An antibody Fv against a putative pre-16S rRNA nuclease

A cysteine in a surface loop marked this site, with a lysine-rich helix on one side and a patch of acidic residues on the other. The target was a putative pre-16S rRNA nuclease from the bacterial candidate phyla, and the binder was an antibody Fv. Every structure and outcome here was computed, and none was tested by experiment.

The target sequence: MSNLLSVDIGKKRTGICLCLDGIILPQKAIKTYELEKVLKKYILDYNIEQIIFGVPLDKDGKDNEMSLWVKDLVGKMNICGVDKIFFNERLTTKESERLIRESGLKEKKEEIVDSISAMIIMKEYLNFEREK

The starting antibody: VH: EVQLQQSGAELVRPGASVKLSCKASGYTFTKSYMHWVKQTPVHGLEWIGAIDTEYSITVYNQKFKGKATLTADISSTTAYMELRSLTSEDSAVYFCISELNEVEKIYWGQGTTLTVSS VL: DIVMTQSPSSLAVSAGEKVTLSCKSSQSLQNSFEGNNFLAWYQQKPGLSPTLLIYWASTRHSGVPDRFTGSGSGTDFTLTITSVQAEDLAVYYCKQYRPRWTFGGGTKLEIK

Computed backbone of the complex, before any changes:
Amino acid sequence: MSNLLSVDIGKKRTGICLCLDGIILPQKAIKTYELEKVLKKYILDYNIEQIIFGVPLDKDGKDNEMSLWVKDLVGKMNICGVDKIFFNERLTTKESERLIRESGLKEKKEEIVDSISAMIIMKEYLNFEREK
Amino acid sequence: EVQLQQSGAELVRPGASVKLSCKASGYTFTKSYMHWVKQTPVHGLEWIGAIDTEYSITVYNQKFKGKATLTADISSTTAYMELRSLTSEDSAVYFCISELNEVEKIYWGQGTTLTVSS
Amino acid sequence: DIVMTQSPSSLAVSAGEKVTLSCKSSQSLQNSFEGNNFLAWYQQKPGLSPTLLIYWASTRHSGVPDRFTGSGSGTDFTLTITSVQAEDLAVYYCKQYRPRWTFGGGTKLEIK
Repeated sequence: MSNLLSVDIGKKRTGICLCLDGIILPQKAIKTYELEKVLKKYILDYNIEQIIFGVPLDKDGKDNEMSLWVKDLVGKMNICGVDKIFFNERLTTKESERLIRESGLKEKKEEIVDSISAMIIMKEYLNFEREK
Repeated sequence: EVQLQQSGAELVRPGASVKLSCKASGYTFTKSYMHWVKQTPVHGLEWIGAIDTEYSITVYNQKFKGKATLTADISSTTAYMELRSLTSEDSAVYFCISELNEVEKIYWGQGTTLTVSS
Repeated sequence: DIVMTQSPSSLAVSAGEKVTLSCKSSQSLQNSFEGNNFLAWYQQKPGLSPTLLIYWASTRHSGVPDRFTGSGSGTDFTLTITSVQAEDLAVYYCKQYRPRWTFGGGTKLEIK
């Protein structure tokens, strides 16, 4: 099974989630200015085959200022040997809030909890791939 | 034109260490991964590991952990591989390979022959 | 670790003949979204460094003659050389180029 990384890029912080042999492992969130360095380390350490970047498309499925900024940032990174996928974040605010509430109520939020959006991206991507 | 100039052939005794060099030119050194590969008649091409030249992040084939150490010097645009505790099994041709951001931009050095002989 | 298996290990053909070299991976090299395959073919002539022939399984690198054709997907890949020429005397390697590289064992091509 492929080793995957999902990434939810924000202006200041970026959420990260691994999938190793089908096991989903949210990671410690990082500062976005460290993104290229951190991705290179994950790629080499875990032999990552695909990176799924969440893009926050508008309600019509079209790019907006934020999604274009994400695509531009990724396009400028020098990461090699990895398939780069832009995946539409179609999560409802209610579902994201529910998952955050469930995790936040049970444990204290650390930088790992801040990667819940990247975990949701991973889960949705894997469901999309399974139903193809 | 991308060029990788590797250091010359080495003849060394068992137990010694050797440091092979790979001088890069013709591209932005920090926008690359430098890979090292061992070639022998018995095993063919074996990937030793890679280093990200900007941040010096390394990864090694498990077979070569403890044997090889990869470093890079940005100011001289030179990558290095040190091989320690040499044995006759380390006799090989060693290549450095630069991998740039586009998949077809892969450049091989000319190879360095290492002979370990008592 | 992705194991790459090449066959045959060697072969000899007459100039002008067609050859087909096989490369199999222990895991799929195909991107499930775009269909790209992380598979390359290299040619190594005696005494020289390997040179890139094919990448993405089927894309010829610049300057590679049309007689070299890569095909296949997933776990099974083929390098075909139509009308082999004397200068094609080499060892041919496949490589999977996920971040941690592995090479096939090579196929030696000799011209009778």

Numbering runs sequentially along each chain, not by an antibody scheme. Antibody residues are labelled heavy-chain or light-chain, and unlabelled ones belong to the target. In the starting model, the heavy chain covered the helix around Lys40 and reached Cys80, while the light chain lay across Glu49, Gly81 and Asp83. Each variant was made from the best design so far, the current lead, and compared with it.

Variant 1. We began with heavy-chain Glu99 to Gln, light-chain Glu34 to His and light-chain Arg100 to Thr. The first glutamate had rested against Cys80, the second had grazed Asp83, and the arginine had hydrogen-bonded with Asn47 and the Leu44 backbone. The variant ranked worse. Its placement was too uncertain to read new contacts, and no single swap could be blamed.

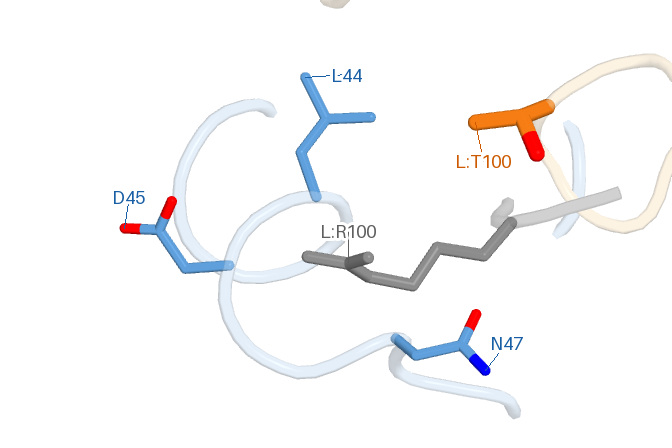
Light-chain Arg100 to Thr near Leu44, Asp45 and Asn47, with the old side chain gray, the new one orange and target residues blue. These views use one predicted model apiece and draw its polar contacts as dashes; the text counts only contacts that most of the models share.

Variant 2. Next came light-chain Pro99 to Thr, in CDR-L3, where the proline had nestled against Ile43 and Gly81. This came out behind in the prediction. No dependable binding arrangement emerged, but a rigid, nonpolar ring may have suited that spot better than a hydroxyl-bearing side chain.

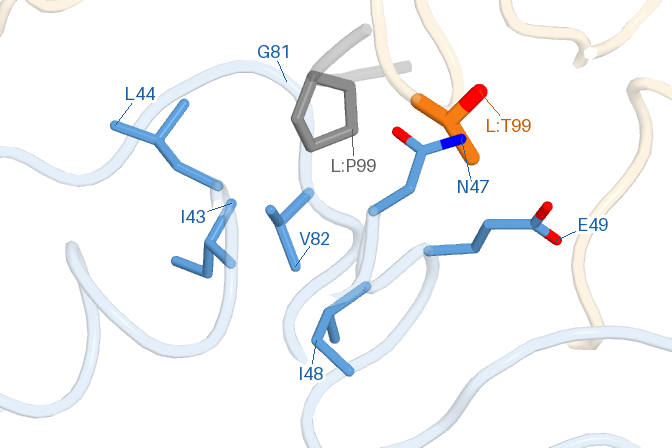
Light-chain Pro99 to Thr, overlaid on the earlier pose, near Ile43, Glu49 and Gly81.

Variant 3. This combined light-chain Phe33 to Val, Phe38 to His and Arg98 to Asn. The first ring had touched Ile85, Tyr125, Phe128 and Glu129, the second had covered Gly81 and Asp83, and the arginine had formed a salt bridge with Glu49. Together the swaps were predicted to be harmful. The geometry was unresolved, though lost packing or lost charge pairing could have been responsible.

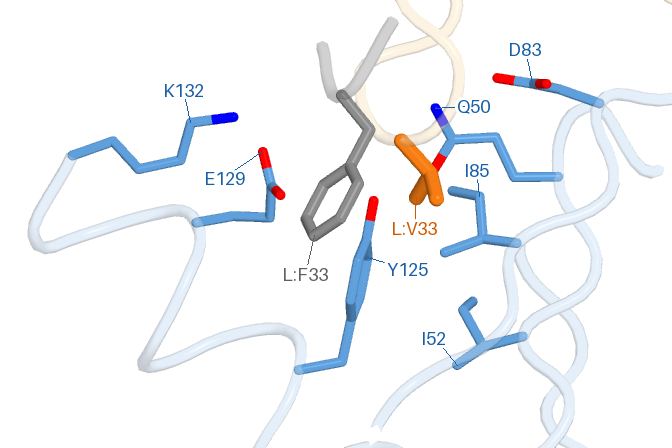
Light-chain Phe33 to Val, overlaid on the earlier pose, near Ile85, Tyr125 and Glu129.

Variant 4. Here the swaps were light-chain Asn31 to Thr, Ser32 to Lys and Arg100 to Met. The asparagine had hydrogen-bonded to Gln50 and Asp83, the serine had brushed Gln50 and Glu129, and the arginine had held Leu44 and Asn47. The variant was predicted to bind more weakly. Without a reliable pose, contacts could not explain why, and the starting design remained the current lead.

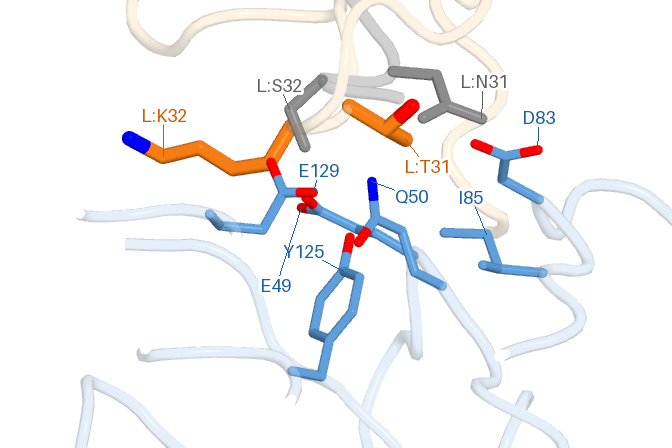
Light-chain Ser32 to Lys and Asn31 to Thr, overlaid on the earlier pose, near Gln50, Asp83 and Glu129.

Variant 5. Over in CDR-H2, heavy-chain Asp52 to Glu lengthened an acid that had been paired with Lys40 on the helix. It ranked better and became the current lead. The glutamate kept both the packing and the salt bridge, so the contacts showed no obvious cause. Perhaps the extra methylene let the charges meet more comfortably.

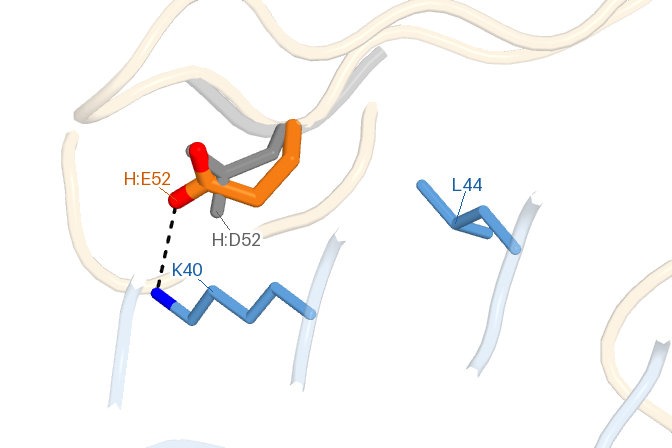
Heavy-chain Asp52 to Glu beside Lys40 and Leu44.

Variant 6. Light-chain Ser32 to Lys now came alone, at a CDR-L1 position that had only skimmed Gln50. The variant was predicted to bind far more tightly and took over as the current lead. The lysine lay against Gln50, and its backbone hydrogen-bonded to Asp83. Light-chain Gln27 and Arg98 gained hydrogen bonds to Glu49, as did heavy-chain Tyr33 to the Asn78 backbone, although heavy-chain Glu54 lost its salt bridge with Lys40. A long, positive side chain probably helped seat the light chain on the acidic patch. Variant 4 had contained this same swap, so a losing combination could hide a useful member.

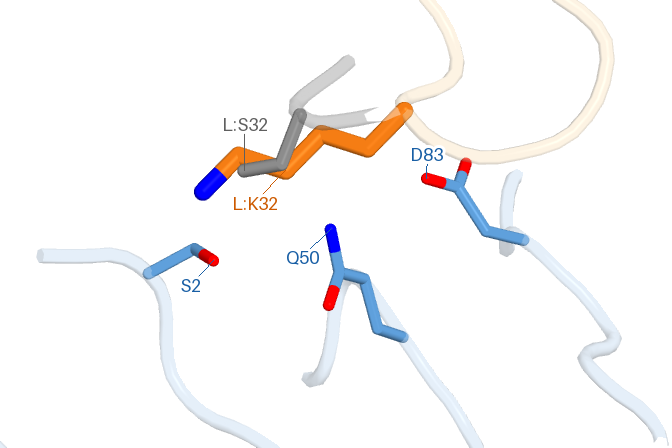
Light-chain Ser32 to Lys with Ser2, Gln50 and Asp83.

Variant 7. Heavy-chain Ile106 to Thr changed a CDR-H3 residue that had no consistent contact with the target. The swap was predicted to be harmless, ranking about the same, and was not kept. Threonine found no steady partner either, which likely explained the indifference.

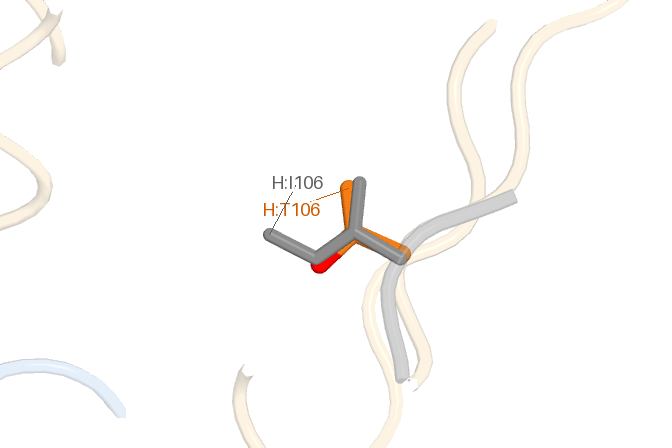
Heavy-chain Ile106 to Thr, with no target residue close enough to draw.

Variant 8. Then came light-chain Arg98 to His. By now this arginine formed salt bridges with Glu49 and Asp83 and hydrogen-bonded to the backbones of Glu49 and Gly81. The variant came out far behind in the prediction. It could not be placed with confidence, but histidine, shorter and mostly uncharged, presumably could not span those acids.

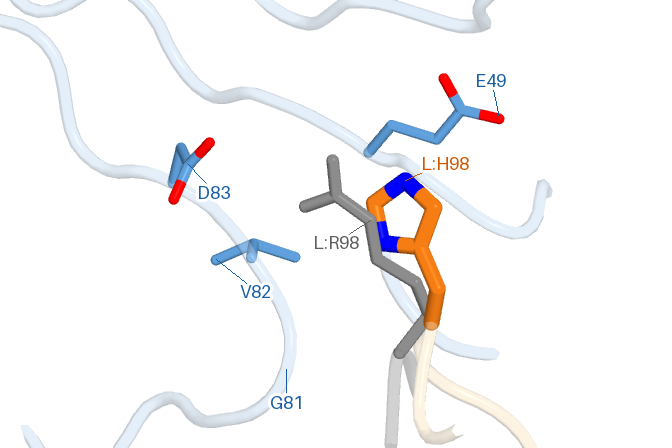
Light-chain Arg98 to His among Glu49, Gly81, Val82 and Asp83.

Variant 9. Light-chain Arg98 to Leu put a nonpolar side chain in place of that same link between Glu49 and Asp83. It ranked far worse. Leucine still touched Glu49, but the salt bridges and hydrogen bonds vanished, and the antibody shifted, rearranging heavy-chain contacts around Asn78 and Cys80. The arginine's polar tip had apparently helped position the whole interface.

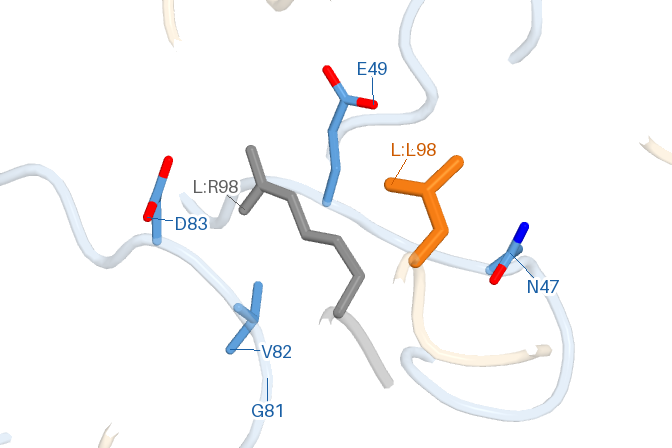
Light-chain Arg98 to Leu near Asn47, Glu49, Gly81 and Asp83.

Variant 10. Light-chain Phe38 to Leu replaced a ring that had lain over Gly81 and Val82. Predicted binding was far weaker. Leucine scarcely reached Gly81, and heavy-chain Tyr33 and Glu99 both lost contact with Cys80. Because glycine leaves the backbone exposed, a broad, flat ring probably covered this loop better than a smaller, branched side chain.

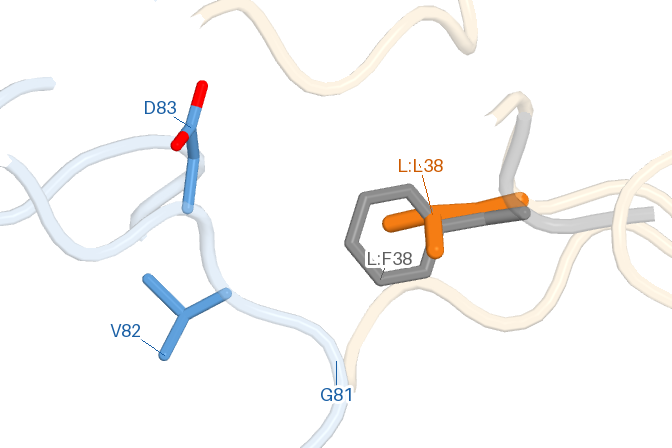
Light-chain Phe38 to Leu beside Gly81, Val82 and Asp83.

Variant 11. Back at the helix, heavy-chain Tyr55 to Leu changed a residue that had leaned on Lys37 and Lys40. The swap was predicted to be very harmful. No trustworthy pose remained to inspect. Aromatic rings can lie along lysine side chains and attract their charge, and leucine may have been a poor substitute in that role.

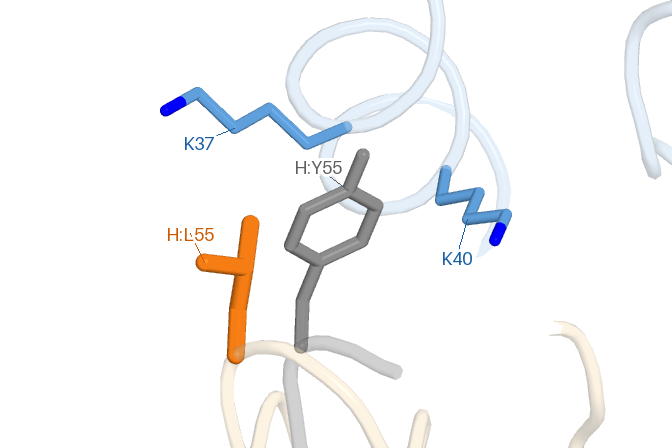
Heavy-chain Tyr55 to Leu beside Lys37 and Lys40.

Variant 12. Heavy-chain Tyr55 to Leu returned, with light-chain Asn31 to His and light-chain Pro99 to Ala. The tyrosine had met Lys37 and Lys40, the asparagine had hydrogen-bonded to Asp83, and the proline had touched Ile43 and Gly81. This set ranked far worse. Its contacts were uncertain, and since the tyrosine swap alone had caused a large drop, we learned little about its companions.

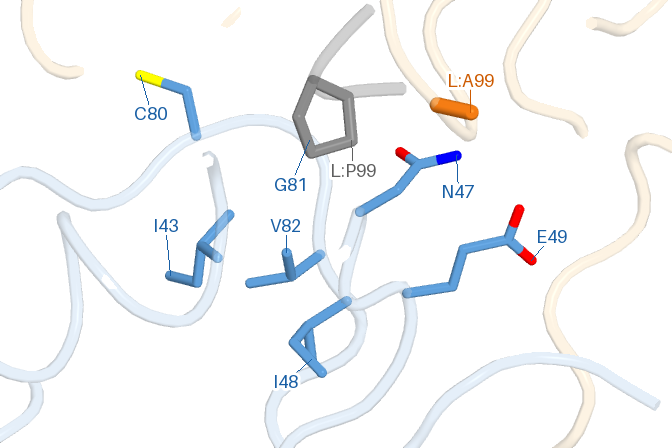
Light-chain Pro99 to Ala, overlaid on the earlier pose, near Ile43, Cys80 and Gly81.

Variant 13. This joined heavy-chain Ser32 to Gln, heavy-chain Glu99 to Gln and light-chain Gln30 to Leu. The serine had just reached Asn78, the glutamate had sat against Cys80, and the light-chain glutamine had no regular target partner. The variant came out ahead in the prediction and became the current lead. Heavy-chain Gln32 hydrogen-bonded to Asn78, heavy-chain Gln99 stayed against Cys80, and light-chain Leu30 remained unengaged. The heavy-chain Leu100 backbone also bonded to Asn78, heavy-chain Lys31 paired with Glu36, and heavy-chain Glu54 no longer crowded that like charge, though light-chain Lys32 lost its backbone bond to Asp83. Better hydrogen bonding around Asn78 plausibly contributed, but no swap could be credited individually.

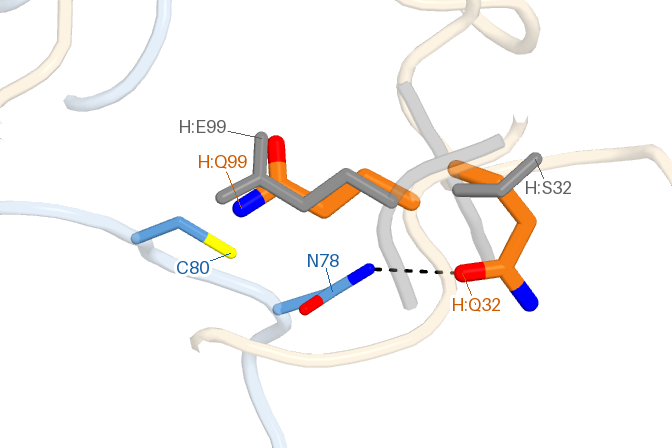
Heavy-chain Glu99 to Gln and Ser32 to Gln with Asn78 and Cys80.

Variant 14. Light-chain Arg98 to Tyr placed an aromatic ring where the arginine had still engaged Glu49, Gly81 and Asp83. The variant was predicted to bind far more weakly. Tyrosine pressed against both acids without the salt bridges or hydrogen bonds, and heavy-chain Tyr33 and Leu100 lost their bonds to Asn78. As with histidine and leucine, bulk seemed unable to replace a positive, hydrogen-bonding tip.

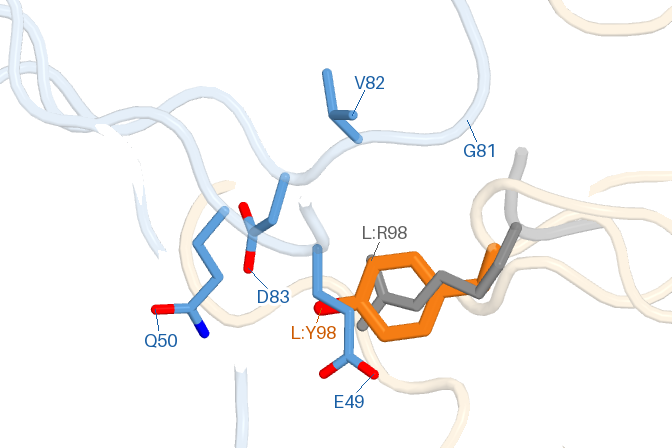
Light-chain Arg98 to Tyr near Glu49, Gln50, Gly81 and Asp83.

The best design overall was variant 13, which ranked far better than the start and had a confidently predicted interface. It carried heavy-chain Ser32 to Gln, Asp52 to Glu and Glu99 to Gln, plus light-chain Gln30 to Leu and Ser32 to Lys.

Its sequence: VH: EVQLQQSGAELVRPGASVKLSCKASGYTFTKQYMHWVKQTPVHGLEWIGAIETEYSITVYNQKFKGKATLTADISSTTAYMELRSLTSEDSAVYFCISQLNEVEKIYWGQGTTLTVSS VL: DIVMTQSPSSLAVSAGEKVTLSCKSSQSLLNKFEGNNFLAWYQQKPGLSPTLLIYWASTRHSGVPDRFTGSGSGTDFTLTITSVQAEDLAVYYCKQYRPRWTFGGGTKLEIK

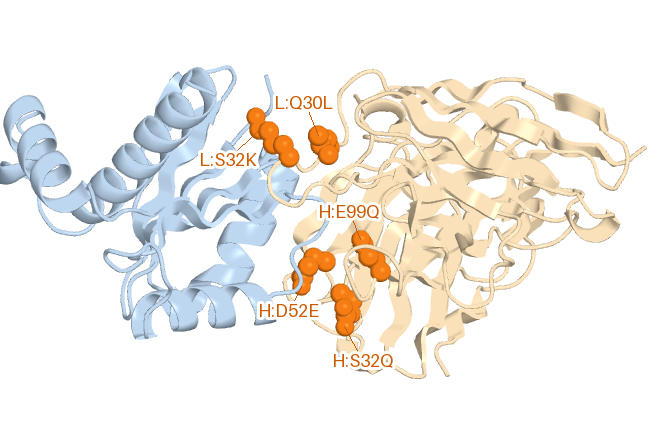
The whole final complex, with the target pale blue, the antibody pale orange and side chains that differ from the start as orange spheres.

So what did this target want? At the acidic patch, the predictions favored long, positive side chains: light-chain Arg98 between Glu49 and Asp83, and light-chain Lys32, which ended up paired with Glu129. Over Gly81 they favored the flat ring of light-chain Phe38 and the compact light-chain Pro99. Along the helix lysines, they preferred an aromatic at heavy-chain Tyr55 and the longer acid at heavy-chain Glu52. Around Asn78 and Cys80, the neutral amides of heavy-chain Gln32 and Gln99 were favored, though only as part of a combination. The swaps to avoid, by these predictions, were those that removed the bridging arginine, traded either of those aromatic rings for leucine, or put threonine in place of the proline.